Fitting a minibinder to a charged site on a DUF6972 protein

A surface crowded with charged and polar side chains is comfortable in water, so a binder must repay the hydrogen bonds it displaces and bring suitable charges to the right places. The site on this target, a DUF6972 family protein from Planctomycetia, poses that problem. Its strands and loops mix arginines, histidines and acids with a few patches of valine, leucine and methionine.

Target sequence: MIDDDPPPGKPPTVAPAAPKGLSGRTGLSYDNKHLQKHLPDTPEAAKLLKKGDAAHVFTDEVTLRRGEAEIIARGKSTGVVRGTERYGLRFDEPVGYRIDPVTGNKLPLHDGELTLDPTTGKYHLMPRTRPAT

Starting minibinder, 86 residues: DRRERRRFFRQIRELTYAAEAGNPDEPWTAEEAAQARTLLYEARNIYRRILRLYRRSGGRERREYRALLRYVRHAIRYLERKIRAA

Structure prediction before any mutation:
């Protein structure tokens, strides 16, 4: 008796292809309401920690702006969530750290993520605890 | 013992990182909320297990379990808050 192979599993849903990068896109601007909470030693970051949330901060604003330029130039789409586009990049050296709200321990982070609202052109960055896919 | 407390610490840390997979600056999707509910059940189970050990402990061991209870409680409160907002 020849057994048929089981039918293949449901193919994964493939998200629509995003642009390879953002370098050719116009009308983009940093959403400054998300800036300070991702910089070290700010009242906004401290407020997150007081609420029991981790703070994910870049080393400094220079590092944030360099990461911004790098992700715009060569970041890879990691998907679209509720209409917002996400782009990620892993850096060879840490770009920031996660501050644990319980212990205060700092974990170096090598991954940056850019989140873009394509209807407004507004985006912001944060470092992430895991690689962008 | 110390190995067990280290395992709890790693378990809570991994749960916390999984809970943080959603973007904290944006509302969660239904899928992220569903994952968060699974993580919340896990966190509550971890809390109950540590609480039993805490109640039977003393000295340094008790202080360490108390720190672990604080740690998992922060994860629980984070998940509850985010699920409510989703």
């Amino acid at each position: 008796m020849i057994d048929d192979d089981p039918p293949p599993g449901k193919p994964p849903t493939v998200a629509p292809a995003a642009p390879k990068g953002l370098s050719g896109r116009t009308g983009l601007s940093y959403d400054n309401k998300h800036l300070q909470k991702h910089l070290p030693d700010t009242p906004e970051a401290a407020k997150l920690l007081k609420k029991g949330d981790a703070a994910h901060v870049f080393t400094d604003e220079v590092t944030l702006r360099r990461g911004e330029a790098e992700i715009i130039a060569r970041g890879k789409s990691t998907g679209v969530v509720r209409g917002t586009e996400r782009y990620g990049l892993r850096f060879d050296e840490p770009v920031g750290y996660r501050i644990d709200p319980v212990t205060g321990n700092k974990l170096p982070l090598h991954d940056g993520e850019l989140t873009l609202d394509p209807t407004t052109g507004k985006y912001h960055l944060m470092p992430r605890t895991r690689p962008a896919t | 013992d110390r190995r067990e407390r280290r395992r709890f610490f790693r378990q809570i840390r991994e749960l916390t990182y999984a809970a943080e997979a959603g973007n904290p600056d944006e509302p969660w999707t239904a899928e992220e909320a569903a994952q968060a509910r699974t993580l919340l059940y896990e966190a509550r189970n971890i809390y109950r297990r540590i609480l039993r050990l805490y109640r039977r402990s003393g000295g340094r061991e008790r202080r360490e379990y108390r720190a672990l209870l604080r740690y998992v409680r922060h994860a629980i409160r984070y998940l509850e808050r985010k699920i409510r907002a989703a």

All structures and effects on binding described here come from computation, not from measurement. At the start, the binder meets the target through Tyr17 on its first helix, a loop that includes positions 20 to 28, and one face of its third helix. Each trial makes a swap in the baseline, the best design so far, and is judged against it.

Trial 1. Glu20Lys reverses a charge in the binder's loop, where the glutamate forms a salt bridge with target Arg98 and a backbone hydrogen bond to target Arg128. Predicted affinity is far lower. The variant cannot be placed reliably on the target, but a likely cause is that lysine turns the attraction to Arg98 into repulsion.

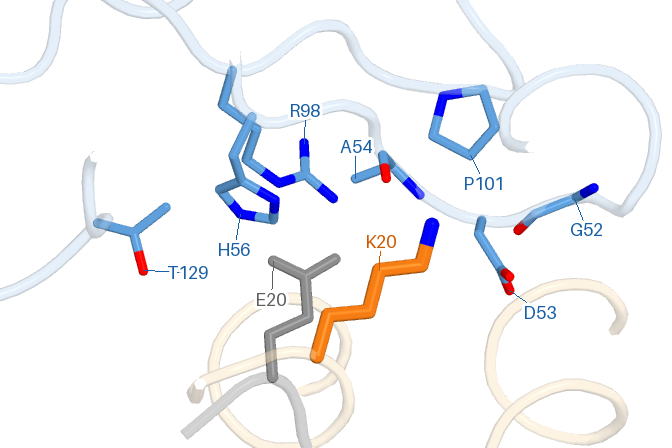
Glu20Lys is laid onto the baseline's pose, with the old side chain in gray, the new one in orange and target residues, including Asp53, His56 and Arg98, in blue. Throughout, dashed lines are the polar contacts of just the one model drawn; the text counts only contacts that most of the models share.

Trial 2. Glu20Asn replaces the same partner of target Arg98 with a neutral amide. The swap is predicted to impair binding, and it yields no dependable model of the complex. Asparagine can form hydrogen bonds but not a salt bridge, which suggests that polarity alone is not enough here.

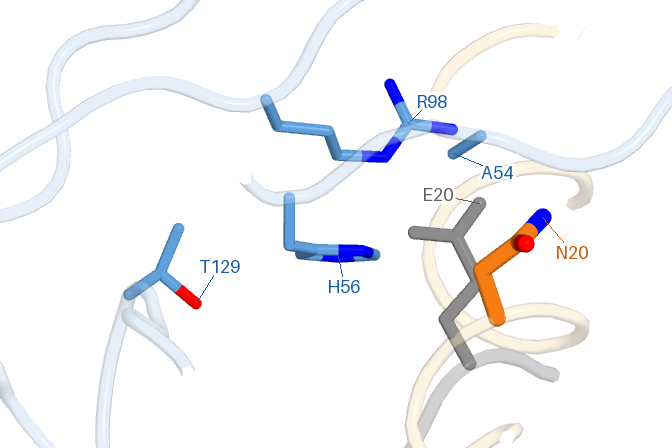
Glu20Asn is shown with target Ala54, His56, Arg98 and Thr129.

Trial 3. Arg81Ile, on the binder's third helix, puts a branched hydrocarbon in place of an arginine that pairs with Asp53 in a target loop. Computed binding goes down. The new contacts are uncertain, though isoleucine has no way to balance the aspartate's charge, and losing that pairing is a plausible cost.

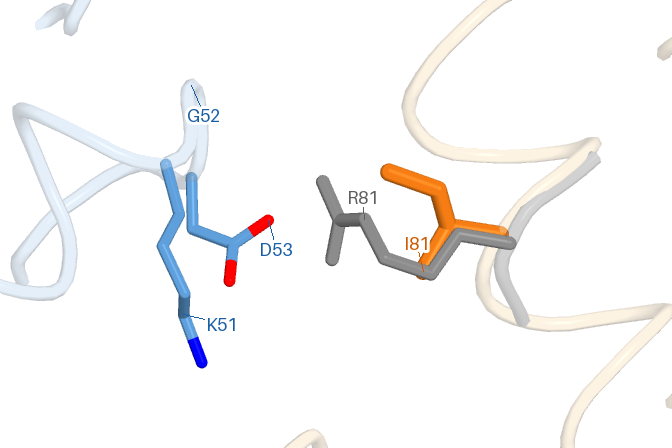
Arg81Ile appears beside target Lys51, Gly52 and Asp53.

Trial 4. Tyr17Trp enlarges an aromatic residue on the first helix that rests against target Arg98 and Leu107. Predicted affinity is about the same, so the baseline keeps tyrosine. Tryptophan holds those contacts and also reaches target Thr129, while binder Asn23 loses its hydrogen bond to target Glu113. Either ring seems able to cover this patch.

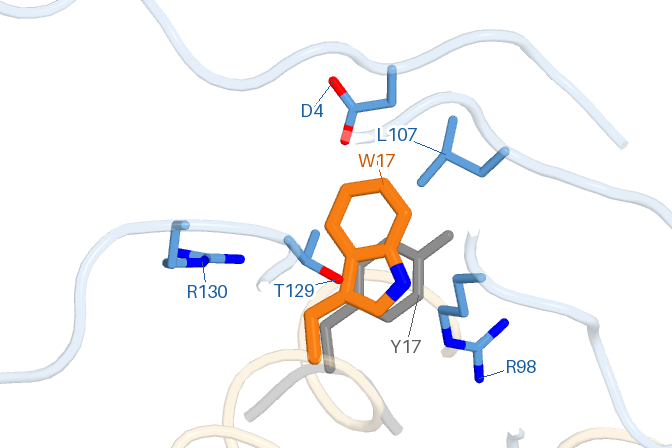
Tyr17Trp is drawn among target residues including Arg98, Leu107 and Thr129.

Trial 5. Pro24Trp exchanges a loop proline, which lies against target Met126, for a bulky aromatic residue. This is predicted to be severely damaging, and no trustworthy bound structure emerges. Proline is compact and restricts the backbone, so tryptophan may crowd the site, loosen the loop, or do both.

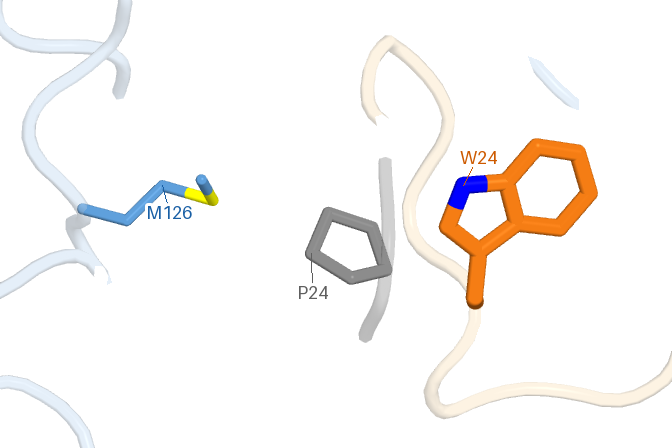
Pro24Trp is shown next to target Met126.

Trial 6. Glu26Asp shortens an acidic loop residue that leans on target Thr115. The swap is predicted to be tolerated, with no real gain, and is not kept. The aspartate only grazes target Thr84, Arg86 and Thr115, suggesting that close packing at this position contributes little.

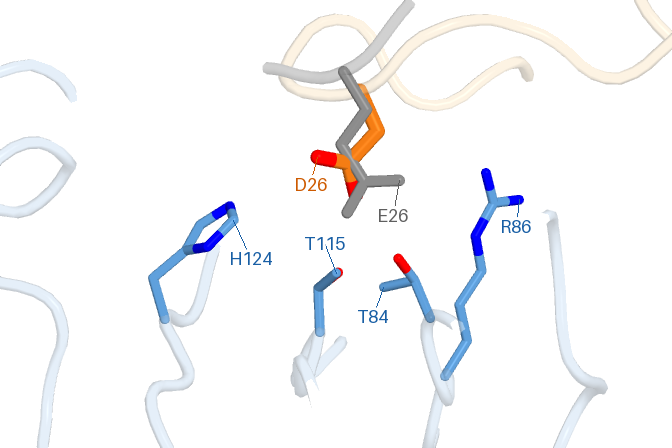
Glu26Asp appears with target Thr84, Arg86, Thr115 and His124.

Trial 7. Asp25Ile makes the neighboring loop position nonpolar. The aspartate forms a salt bridge with target Lys37, hydrogen bonds with target His38 and His124, and sits against His34 and His124. Computed binding drops sharply, leaving the binder's placement unresolved. Isoleucine can supply none of those polar bonds, and it probably leaves the lysine and histidines without a partner.

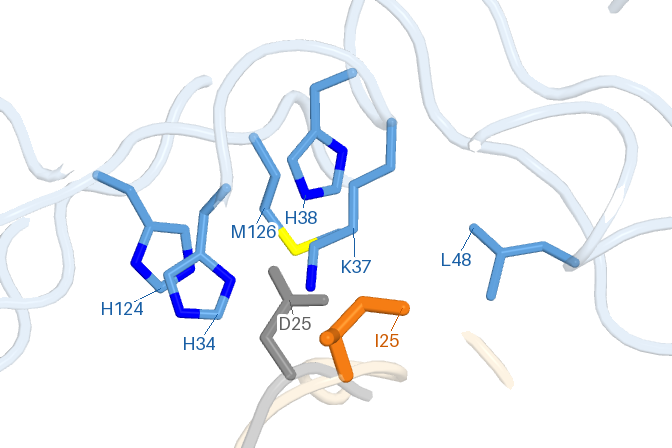
Asp25Ile is shown with target residues including His34, Lys37, His38 and His124.

Trial 8. Asn23Gly removes a loop side chain that hydrogen bonds to Glu113 and Thr115 on a target strand. Predicted affinity is much lower, and the complex is too uncertain for its contacts to be read. The missing amide is a likely reason, and glycine's flexibility may also make the loop harder to hold in shape.

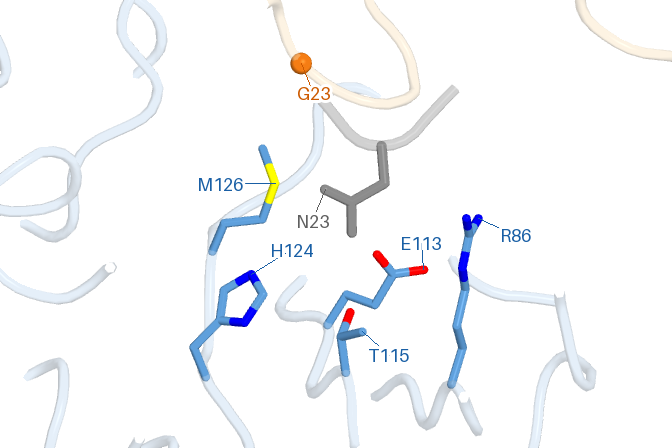
Asn23Gly is laid onto the baseline's pose near target Arg86, Glu113 and Thr115.

Trial 9. Tyr78Trp changes the third-helix ring that lies against target Asp53. The swap is predicted to improve binding and enters the baseline. Tryptophan still touches Asp53 and now hydrogen bonds to it, while binder Lys82 gains a salt bridge to the same residue. The indole probably suits this spot because it combines a broad surface with an NH group that can donate to the aspartate.

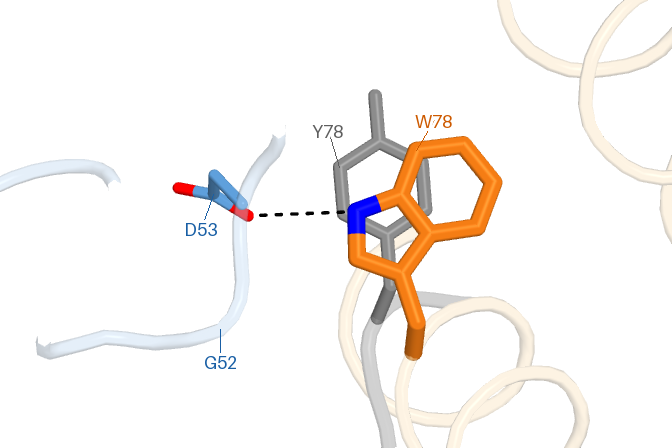
Tyr78Trp is drawn beside target Gly52 and Asp53.

Trial 10. Glu20Asn returns, now in the baseline carrying Trp78, where the glutamate still pairs with target Arg98. It is predicted to impair binding greatly, again without a credible bound arrangement. The gain on the third helix apparently cannot make up for a missing negative charge in the loop.

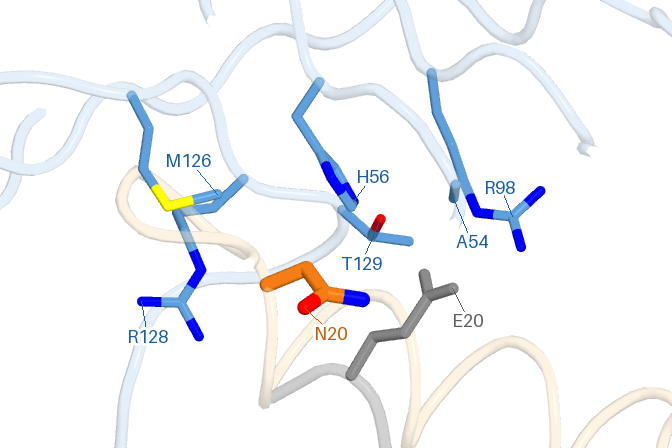
Glu20Asn is laid onto the baseline's pose with target residues including His56, Arg98, Arg128 and Thr129.

Trial 11. Ala30Lys adds a long, positive side chain to the second helix, where alanine just brushes target Arg82. Computed binding is essentially unchanged, and alanine stays. The lysine finds no lasting partner on the target and probably remains in water. Elsewhere, binder Tyr71 picks up contact with target Thr103, and binder Glu32 loses a salt bridge with target Arg86.

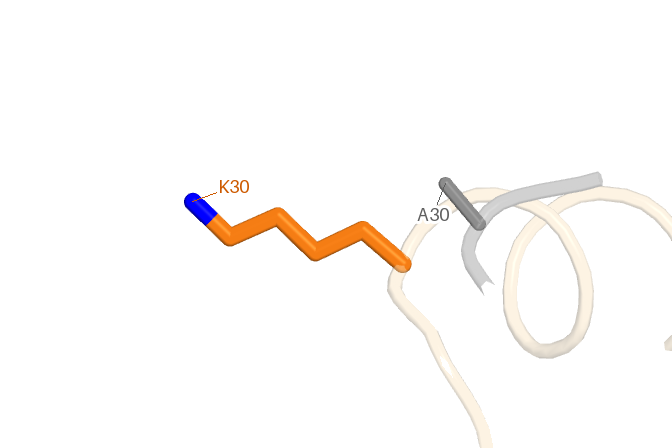
Ala30Lys is shown with no target residue near enough to be drawn.

Trial 12. Asn23His puts an imidazole ring in place of the amide that bonds to target Glu113 and Thr115. Predicted affinity falls steeply. Histidine keeps the bond to Glu113 and meets target Arg86 and Arg128, but the bond to Thr115 disappears, and binder Asp25 loses its hold on target His124. Taken with the glycine result, this suggests that asparagine has the size and geometry to reach Thr115 without disturbing its neighbors.

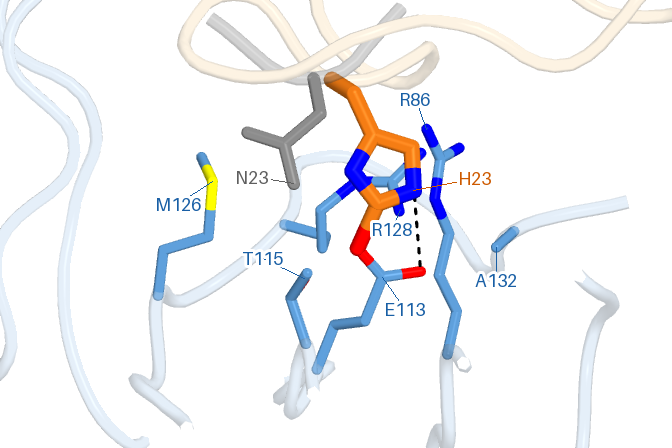
Asn23His appears among target residues including Arg86, Glu113, Thr115 and Arg128.

Trial 13. Trp28Phe trims the ring of a loop residue whose backbone hydrogen bonds to target Arg82. The swap is predicted to be advantageous and is carried forward. Phenylalanine itself hardly meets Arg82, but binder Pro27 now makes a backbone bond to it, and binder Asp25 settles against target Met126. Meanwhile, binder Asn23, Glu32 and Lys82 lose their links to target Glu113, Arg86 and Asp53, respectively. The smaller ring may let the loop seat better, although these mixed changes do not clearly explain the gain.

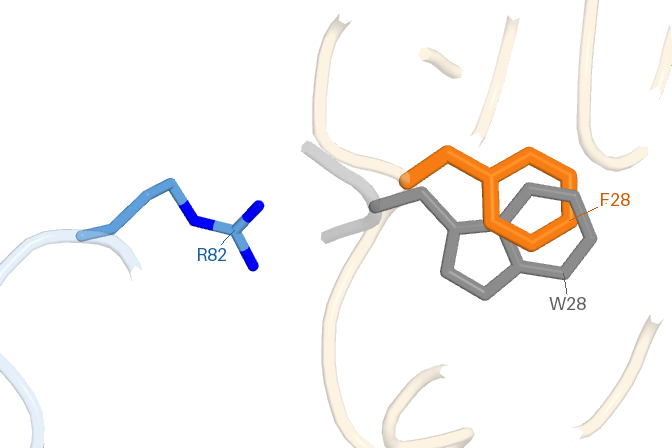
Trp28Phe is shown with target Arg82.

Trial 14. Ala21Tyr adds a large ring at a loop position that bonds through its backbone to target Arg128. Predicted affinity is lower. The backbone bond survives and the ring gains no steady contact, so the extra bulk seems to buy nothing. The contacts alone do not account for the decline.

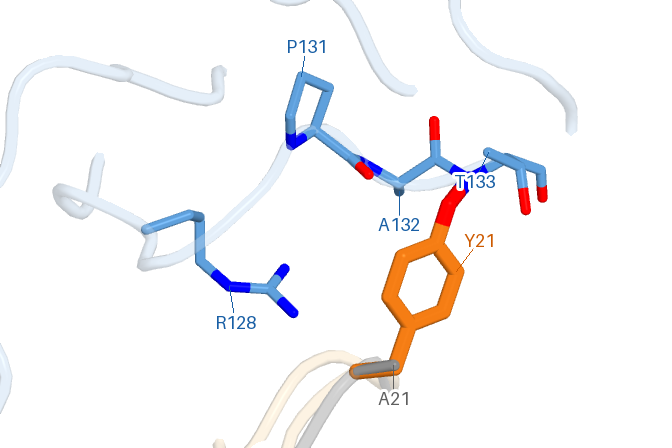
Ala21Tyr is drawn with target Arg128, Pro131, Ala132 and Thr133.

Trial 15. Glu20Trp places an indole where the baseline has its salt bridge to target Arg98 and a backbone bond to target Arg128. Computed binding goes down by a wide margin, and the variant has no well-defined position on the target. Tryptophan can stack against arginine in other settings, but here it seems no substitute for the acid, and its bulk may add to the cost.

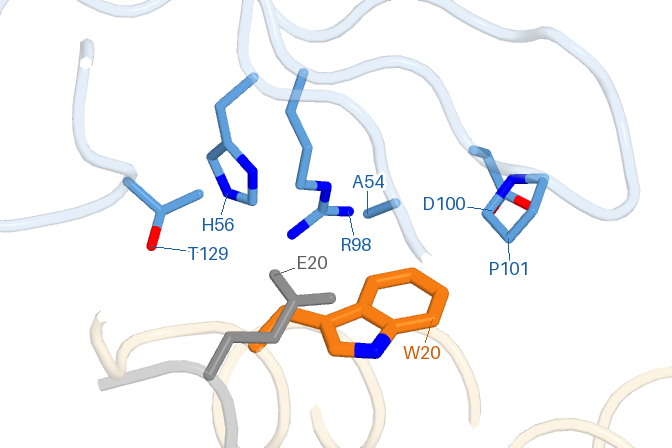
Glu20Trp appears with target residues including His56, Arg98, Asp100 and Thr129.

Trial 16. Tyr71Lys alters a third-helix residue that, in the current baseline, hydrogen bonds to target Asp100 and covers target Val102. The swap is predicted to be highly damaging, with no reliable structure to inspect. Although lysine could in principle pair with Asp100, its flexible chain probably cannot replace a flat ring against valine while also holding a polar group in position.

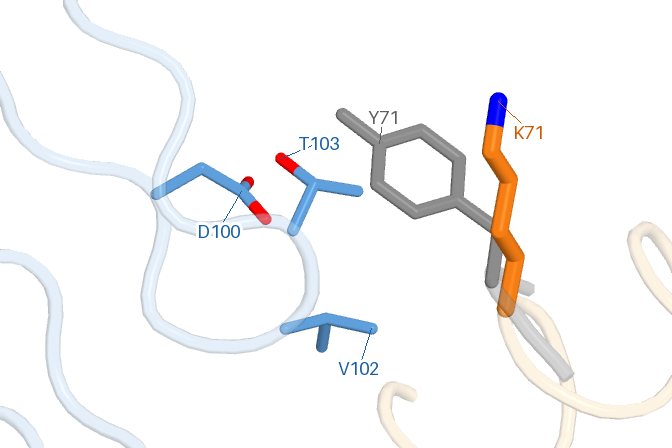
Tyr71Lys is shown beside target Asp100, Val102 and Thr103.

Trial 17. Glu20Asp shortens by one methylene the loop acid that pairs with target Arg98 and bonds through its backbone to target Arg128. Predicted affinity is higher, and the variant becomes the baseline. Aspartate keeps the salt bridge, adds hydrogen bonds to target His56 and Thr129, and nestles against Thr129. Binder Phe9 now meets target Thr103, and binder Asn23 meets target Arg86 and Met126. In exchange, binder positions 20 and 22 give up backbone bonds to Arg128, while binder Asp25 and His74 lose contact with target Met126 and Pro101, respectively. The shorter chain probably places the same charge where more polar partners can share it.

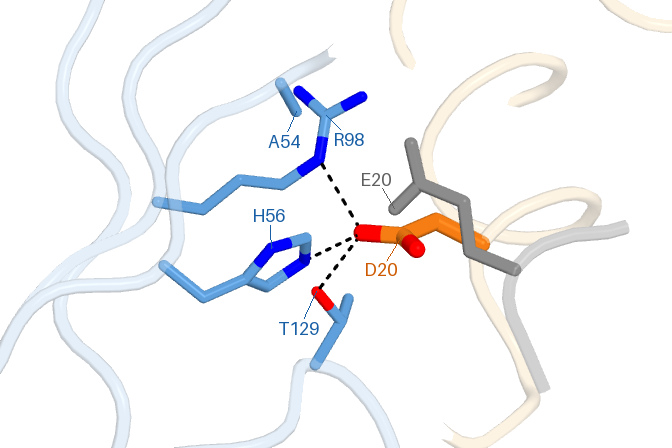
Glu20Asp is drawn with target Ala54, His56, Arg98 and Thr129.

The best design overall carries Glu20Asp/Trp28Phe/Tyr78Trp. Its predicted binding is far better than that of the starting design, and its interface is modelled with confidence.

Final sequence: DRRERRRFFRQIRELTYAADAGNPDEPFTAEEAAQARTLLYEARNIYRRILRLYRRSGGRERREYRALLRYVRHAIRWLERKIRAA

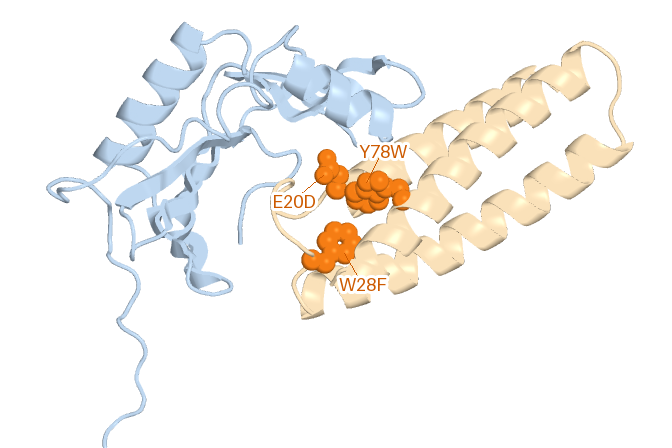
The whole final complex is shown with the target in pale blue, the binder in pale orange and the side chains that differ from the start as orange spheres.

For this target, the predictions favor a binder loop with compact, well-placed polar groups. Position 20 needs an acid facing target Arg98, preferably aspartate, which also engages His56 and Thr129. Binder Asp25 serves the target cluster of Lys37, His38 and His124, binder Asn23 bonds to target Thr115, and binder Pro24 fits against target His56 and Met126. At position 28, phenylalanine is preferred to tryptophan.

On the third helix, they favor aromatic residues that can also donate a hydrogen bond: Tyr71 at target Asp100 and Val102, and Trp78 at target Asp53, where binder Arg81 supplies the opposite charge. Binder positions 17, 26 and 30 appear more forgiving, though each is tested with only one alternative. The changes to avoid are removing the charge at 20, 25 or 81, replacing the amide at 23 or the ring at 71, and adding bulky rings at 21 or 24. Predicted binding at this site benefits from swaps that keep a side chain's chemical character and adjust its size.